The target is the Type II secretion system protein GspE N-terminal domain-containing protein, from bacteria.

Target sequence: MLHVTKTTIIKPAESMPKKLAKKLLGEILQEAGLVSAAQIQIALQDQSIYDDMRIGEILALRGWLKQETADFFAERFPALVKQPNKKPLGVYLKEAALLDDHQIKILLAEQQKNPTPRIRFGKLVVLKGWLKQDTVDFFLDNLAARAEQDKVYISQTVLKTLTNHPFPNK

Starting binder: MSFAGRAYRRAIRKLRESGSPGKEPYREAYEDFQKIYERAVRRISEKDVRRMEKRLEMLQYLISEAP

A model of the two together, with the target as the first chain:
């Protein structure tokens, strides 16, 4: 694993300076708990043979990850991480194809049954067994604000999406 | 993206919508890609020909491994 800090003791094959601001797609997917280290190694082996295929395409072709999920992390995630305007967790999970509209409706209905205190959206997703805690934590750490967005506006955000009302800050 | 990559993505488009392809979806993708290969092989670079042939090999391998 490459360190974020500069060091001369890490030796990738190409001996390049450390890319402190950039992570490889496979590393991101593994940190998100979506693929295993073994699956990444197999996909890297495939890529050495099929050298103009992307890792996400290979993972999807092998059936280990949805193509839409791979595309989200390859194409949208880098820009979304840098955006200061963070959206609620459920929006990102849907954009990543990790939840569908039916699952979101179930969670919203459950939140409405227990409105005081309202159970956080990310906690419900894990309690339902639909996503691992590691995956939810990855999205909270990198895209959605962990305490404020998950706590306050999950149901309001989904209602806005369903009703087509414009978001106040978008 | 190379010619081989663009042609390959077109041929495997249906597989992108499947979470766990079986033998028949892979076989259909192989056949679609093979048609593109046969039409292009005389008009593209030898490097692109080799890239397309490697993708046909990968599809054959995945057909053999699929349930």
């Amino acid at each position: 694993m490459l360190h974020v800090t500069k060091t001369t003791i890490i030796k990738p094959a190409e001996s390049m300076p450390k890319k402190l601001a950039k992570k490889l797609l496979g590393e991101i997917l593994q940190e998100a708990g979506l693929v295993s280290a073994a699956q990444i190694q197999i996909a890297l082996q495939d890529q050495s043979i099929y050298d103009d295929m992307r890792i996400g395409e290979i993972l999807a072709l092998r059936g280990w990850l949805k193509q839409e999920t791979a595309d989200f992390f390859a194409e949208r995630f880098p820009a979304l991480v840098k955006q200061p305007n963070k959206k609620p967790l459920g929006v990102y999970l849907k954009e990543a194809a990790l939840l569908d509209d039916h699952q979101i409706k179930i969670l919203l209905a459950e939140q409405q049954k227990n409105p005081t205190p309202r159970i956080r959206f990310g906690k419900l997703v894990v309690l339902k067994g639909w996503l691992k805690q590691d995956t939810v934590d990855f999205f909270l750490d990198n895209l959605a604000a962990r305490a404020e967005q998950d706590k306050v506006y999950i149901s309001q955000t989904v209602l806005k999406t369903l009703t087509n009302h414009p978001f106040p800050n978008k | 993206m190379s010619f081989a990559g663009r042609a390959y993505r077109r041929a495997i488009r249906k597989l992108r919508e499947s979470g766990s392809p079986g033998k028949e979806p892979y076989r259909e993708a192989y056949e679609d890609f093979q048609k593109i290969y046969e039409r292009a092989v005389r008009r593209i670079s030898e490097k692109d020909v080799r890239r397309m042939e490697k993708r046909l090999e990968m599809l054959q391998y995945l057909i053999s491994e699929a349930p």

Nothing here is measured in a lab: every structure and every outcome is a computed prediction.

Which bin does R55N belong in: stronger binder, weaker binder, or no change? No real change is predicted. R55, in the binder's third helix, forms a salt bridge with the target's D52, whereas the shorter, neutral asparagine only grazes target M53. Two salt bridges appear elsewhere, from binder R16 to target E68 and from binder R51 to target E57, and these may offset the loss. The starting design remains the baseline.

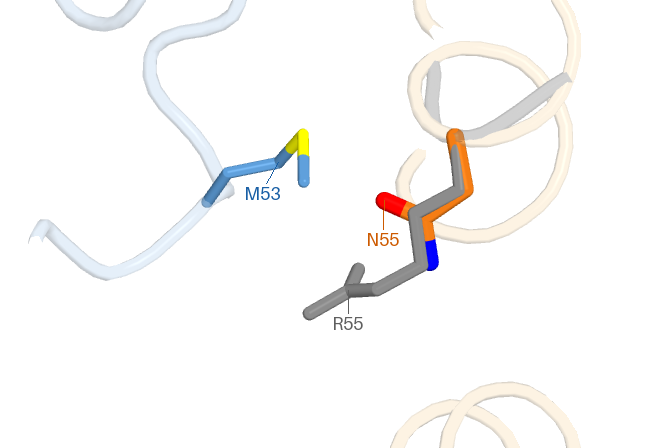
R55N beside target M53, with the old side chain in gray, the new one in orange and target residues in blue, as in all the close-ups. Dashes in these pictures mark polar contacts in a single prediction; the discussion ignores those that don't recur across predictions.

Does M58E give the target a stronger partner than the baseline? No, the model predicts a weaker one. The binder's M58, also in the third helix, rests against target D46, Y50, M53 and L61. With glutamate there, the model cannot place the binder with confidence. A likely reason is that the swap pushes a negative charge into a largely hydrophobic patch, close to an aspartate.

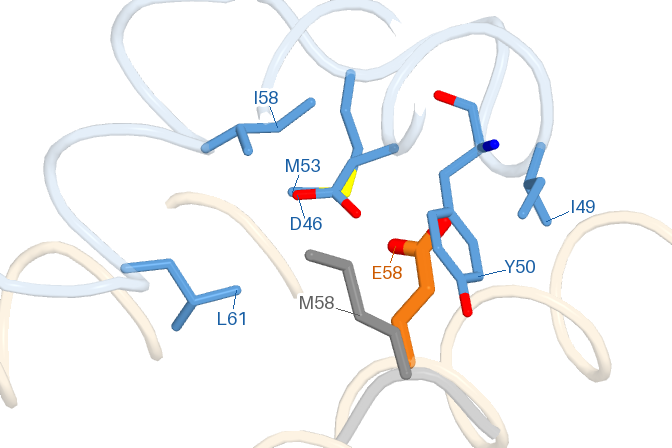
M58E among target D46, I49, Y50, M53, I58 and L61.

True or false: L62E costs the binder some of its binding? True, binding is predicted to drop. One helical turn beyond M58, the binder's L62 lies against target L61 and R62. Glutamate could in principle pair with that arginine, yet the variant has no reliable pose, which suggests that nonpolar contact is worth more here than an opposite charge.

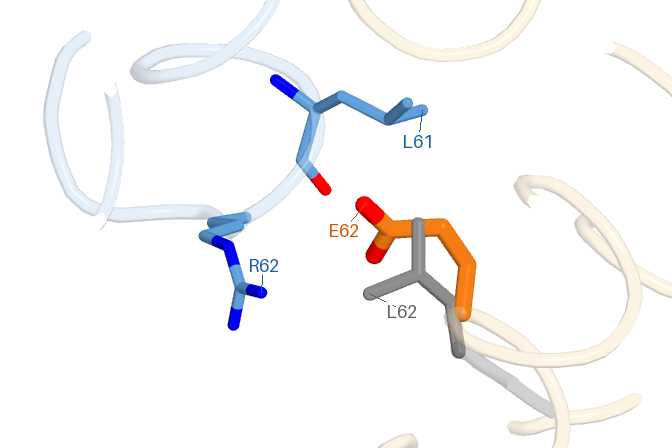
L62E next to target L61 and R62.

Is the binder with Y26D weaker or stronger? Weaker, by prediction. From the binder's second helix, Y26 leans on target L61 and makes a hydrogen bond to its backbone. Aspartate has no ring and is probably too short to reach the same partner, and the modelled complex becomes uncertain.

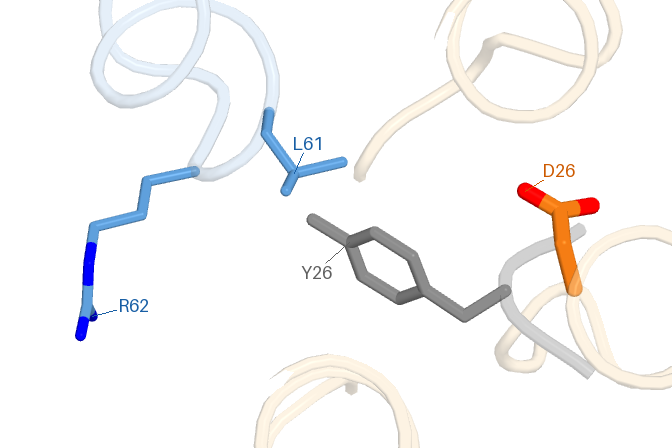
Y26D with target L61 and R62.

Does M58Q raise, lower or preserve binding? It lowers predicted binding. Glutamine is close to methionine in size and carries no charge, yet no dependable pose replaces the contacts with target D46, Y50, M53 and L61. Charge alone therefore seems not to explain the glutamate result. The patch appears to disfavor polar side chains, which are costly to take out of water.

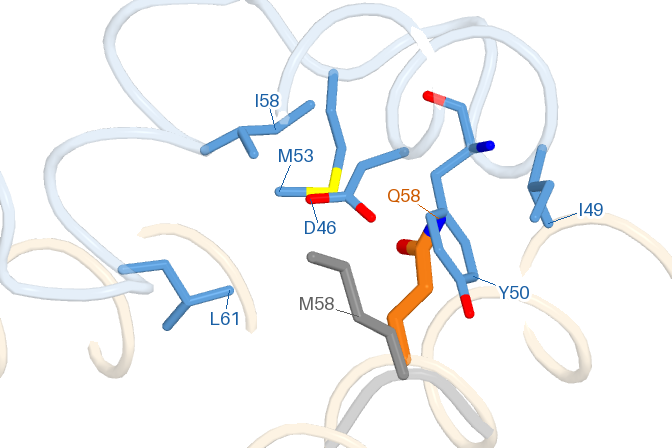
M58Q among target D46, I49, Y50, M53, I58 and L61.

Where does R9L fall: stronger, weaker or unchanged? Essentially unchanged, the model says. R9, in the binder's first helix, lies against target E57 and forms a salt bridge with it, but also sits near the positive charge of target R54. Leucine gives up both the attraction and the repulsion, and just brushes target Q67. The two losses may roughly cancel.

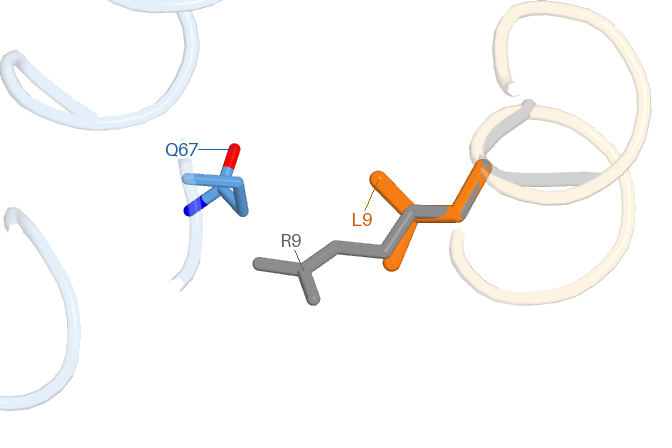
R9L near target Q67.

Would R9Y offer the target a stronger partner? No, an about equivalent one in the prediction. Tyrosine loses the arginine's salt bridge to target E57 and finds no lasting contact of its own. With two such different replacements tolerated, binder position 9 seems to contribute little on balance. Neither swap is kept.

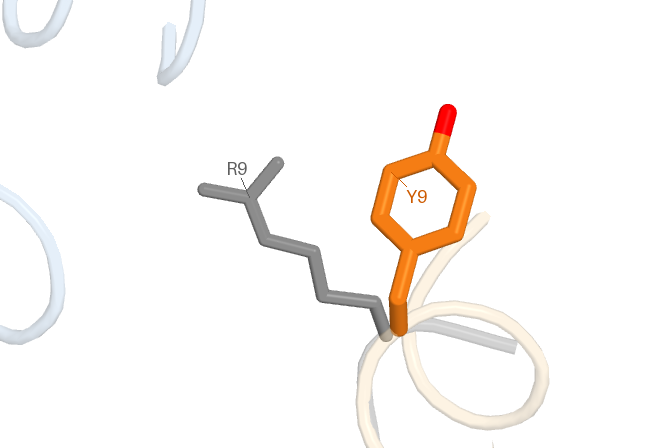
R9Y, with no target residue close enough to be drawn.

True or false: the binder gives up some binding with R9K/L62P? True, a loss is predicted. The model finds no convincing arrangement, so the binder's R9 salt bridge and its L62 contacts with target L61 and R62 have no clear successors. This step cannot separate the two swaps. Still, proline is the likelier cause: lysine keeps the charge at a tolerant position, while proline removes the leucine and tends to disrupt a helix.

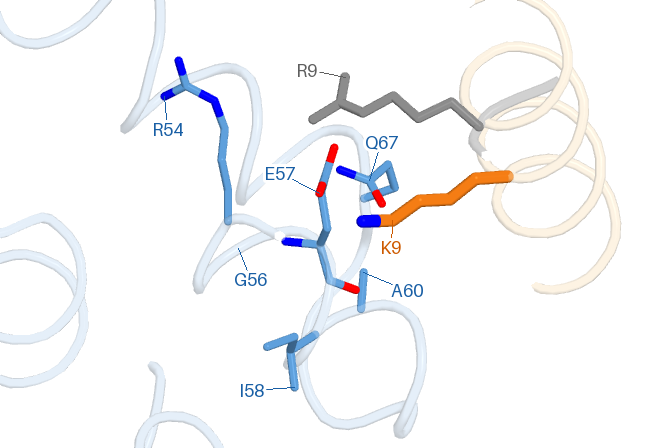
R9K, from R9K/L62P, with target R54, G56, E57, I58, A60 and Q67.

Weaker or stronger: the binder with E57Q? Stronger, according to the model. This is the binder's own E57, in the third helix, and it makes only glancing contact with target Y50 both before and after the swap. The differences lie nearby, where binder K54 gains a salt bridge with target D51 and binder M58 now reaches target I58. Removing a negative charge may ease the approach to an acidic stretch of the target, although the residue's own contacts do not explain the gain. E57Q joins the baseline.

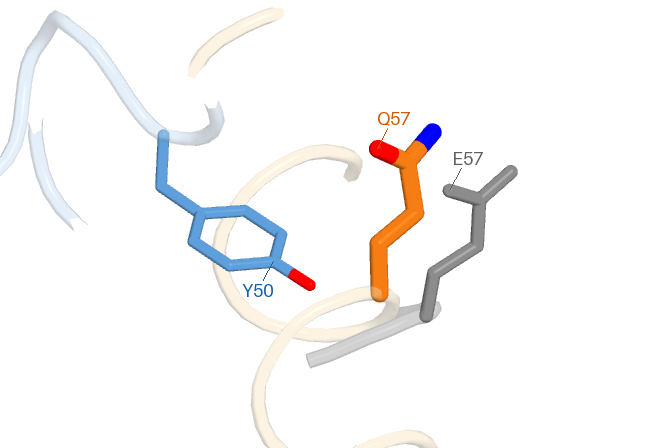
E57Q beside target Y50.

Is binding raised, lowered or preserved by I12M/Y26F? Lowered, in the prediction. In the baseline, I12 of the binder's first helix skims target L61, while binder Y26 rests on that leucine and hydrogen-bonds to its backbone. The variant cannot be positioned reliably. Phenylalanine lacks tyrosine's hydroxyl, and methionine is longer and more flexible than isoleucine, so either swap could be responsible.

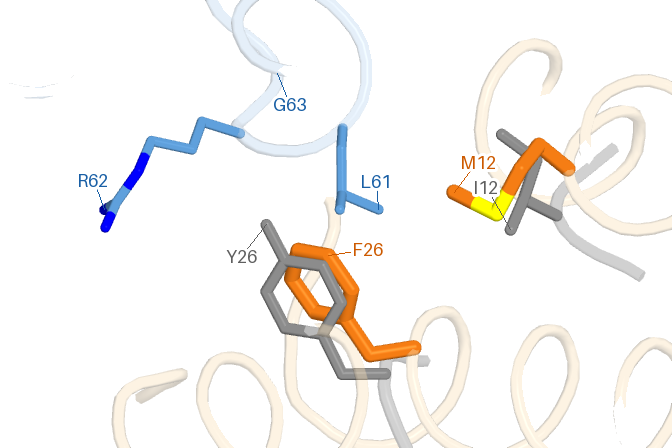
I12M/Y26F with target L61, R62 and G63.

Which bin takes M58F: stronger binder, weaker binder, or no change? Stronger binder, as modelled. Phenylalanine touches the same target residues as the methionine it replaces: D46, Y50, M53, I58 and L61. The gain presumably comes from a better fit, with a broad, rigid ring filling the patch more fully than a flexible chain. That agrees with the predicted losses for glutamate and glutamine, since all three results point to a preference for nonpolar bulk. M58F is carried forward.

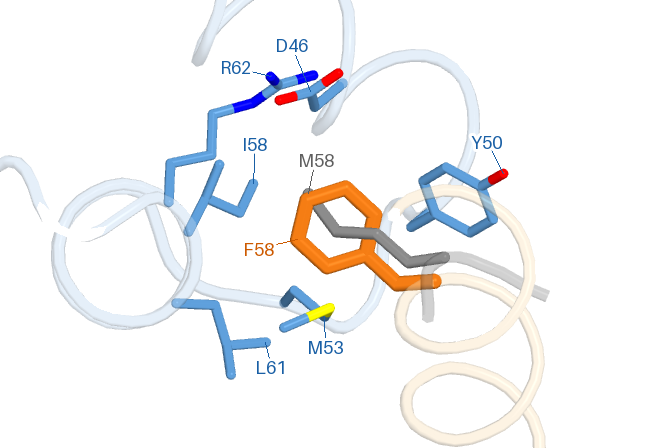
M58F among target D46, Y50, M53, I58, L61 and R62.

Does the target get a stronger partner from P21F? Yes, a stronger one is predicted. P21 sits in the loop between the binder's first two helices and touches only target G63. Phenylalanine keeps that contact and extends to target L61. Glycine has no side chain, so it plausibly leaves room for a ring to lie close and cover more of the neighboring leucine. The baseline now includes P21F.

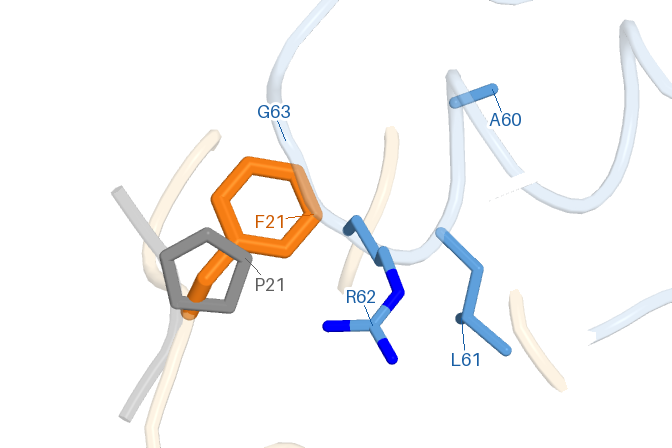
P21F against target A60, L61, R62 and G63.

True or false: Y26F on its own sacrifices binding? True, and the predicted loss is large. Removing just the hydroxyl from binder Y26 eliminates the hydrogen bond to the backbone of target L61, and the remaining ring hardly meets that leucine. The bond appears to hold the ring in place, which would also explain why aspartate, lacking the reach, is no substitute. Y26F could thus account for the earlier result with I12M/Y26F, though I12M is never tested alone.

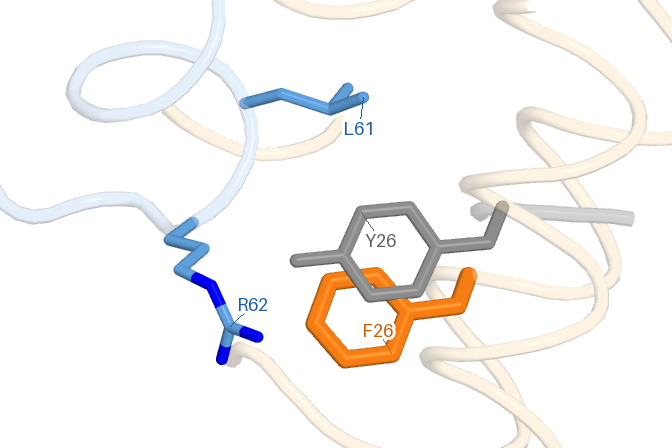
Y26F next to target L61 and R62.

Does I12V/R55I leave the binder weaker or stronger? Much stronger, the model predicts. Binder I12 has only slight contact with target L61, but the smaller valine settles against both A60 and L61. In this baseline, binder R55 hydrogen-bonds to the backbone of target D52, forms a salt bridge with target E57 and rests on target M53. Isoleucine keeps only the contact with M53, a suitably hydrophobic partner.

Elsewhere, binder Y8 gains packing and a hydrogen bond with target Q67. Binder Y26 stops packing on target L61 but keeps its hydrogen bond, and binder R51 comes near the like charge of target R54. Valine may let the first helix sit closer, but neither swap is tried alone, so the credit belongs to the pair. Both enter the baseline.

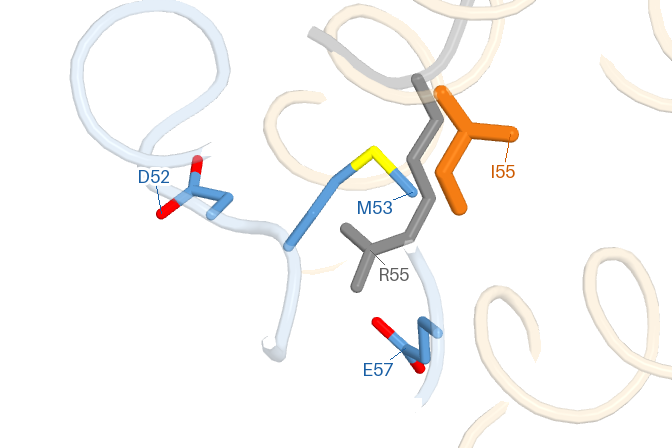
R55I, from I12V/R55I, with target D52, M53 and E57.

What does F21A/E65D do to binding: raise, lower or preserve it? It lowers predicted binding sharply. Binder F21 by now covers target L61, R62 and G63, and E65, near the end of the binder's third helix, forms a salt bridge with target R62. Neither shorter replacement keeps a stable contact, and binder V12 also loses touch with target A60. Aspartate retains the charge but apparently lacks the reach. Losing the ring fits the earlier gain from P21F, though the damage cannot be divided between the two swaps.

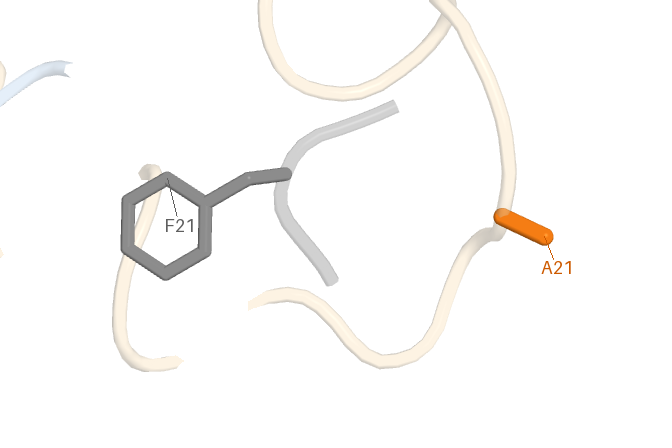
F21A, from F21A/E65D, with no target residue close enough to be drawn.

How would you sort R16W/K54V: stronger, weaker or unchanged? About unchanged, by prediction. R16, in the binder's first helix, hydrogen-bonds to the backbone of target L65 and lies against K66. Tryptophan bonds to the backbone of target A60 instead and spreads over G63, L65 and K66. In the third helix, valine keeps binder K54's packing on target Y50 and D52 but loses its salt bridge with D51, and binder I55 slips off target M53. Gains and losses may balance, and the baseline stays as it is.

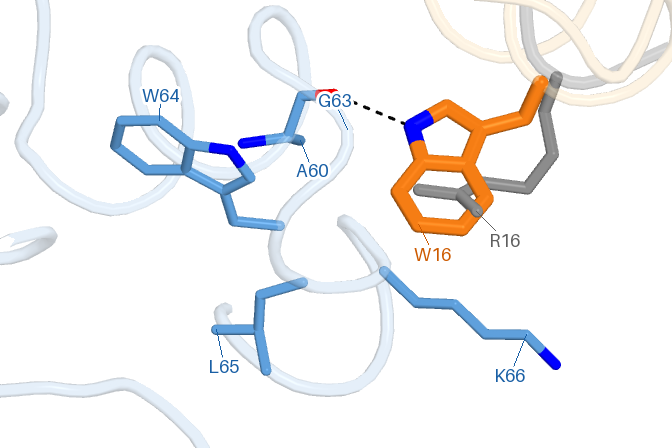
R16W, from R16W/K54V, with target A60, G63, W64, L65 and K66.

The best design overall carries I12V/P21F/R55I/E57Q/M58F. It has a confidently modelled interface and is predicted to bind far better than the starting binder.

Its sequence is: MSFAGRAYRRAVRKLRESGSFGKEPYREAYEDFQKIYERAVRRISEKDVRRMEKILQFLQYLISEAP

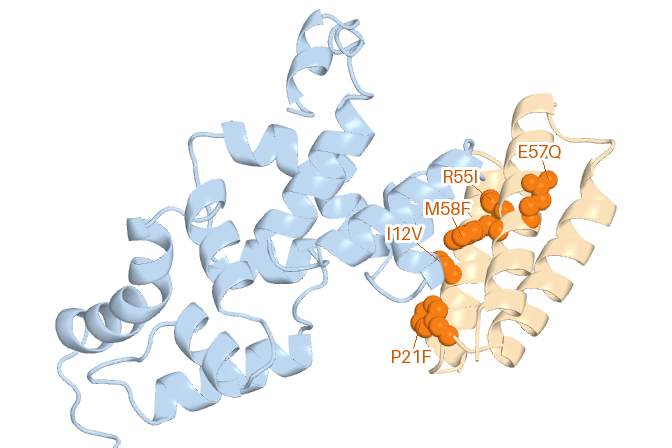
The final complex, with the target in pale blue, the binder in pale orange and the side chains that differ from the start as orange spheres.

So what does this target want from a binder? The predictions favor nonpolar cover around target L61 and the adjoining patch of Y50, M53 and I58. That means phenylalanine at binder position 58, leucine at 62 and another phenylalanine reaching in from the loop at 21. Valine at 12 and isoleucine at 55 are favored as a pair. Position 26 calls for tyrosine, whose hydroxyl can reach the backbone of target L61.

Around this core, the predictions prefer neutral glutamine to glutamate at binder position 57. Binder Y8 bonds to target Q67, and binder E65 pairs with target R62, though neither is tested alone. Some salt bridges look dispensable: those from binder positions 9 and 55 can go without a predicted penalty.

The things to avoid, on these predictions, are polar or acidic side chains at 58, glutamate and probably proline at 62, loss of the tyrosine hydroxyl at 26, and shortening the side chains at 21 and 65 together.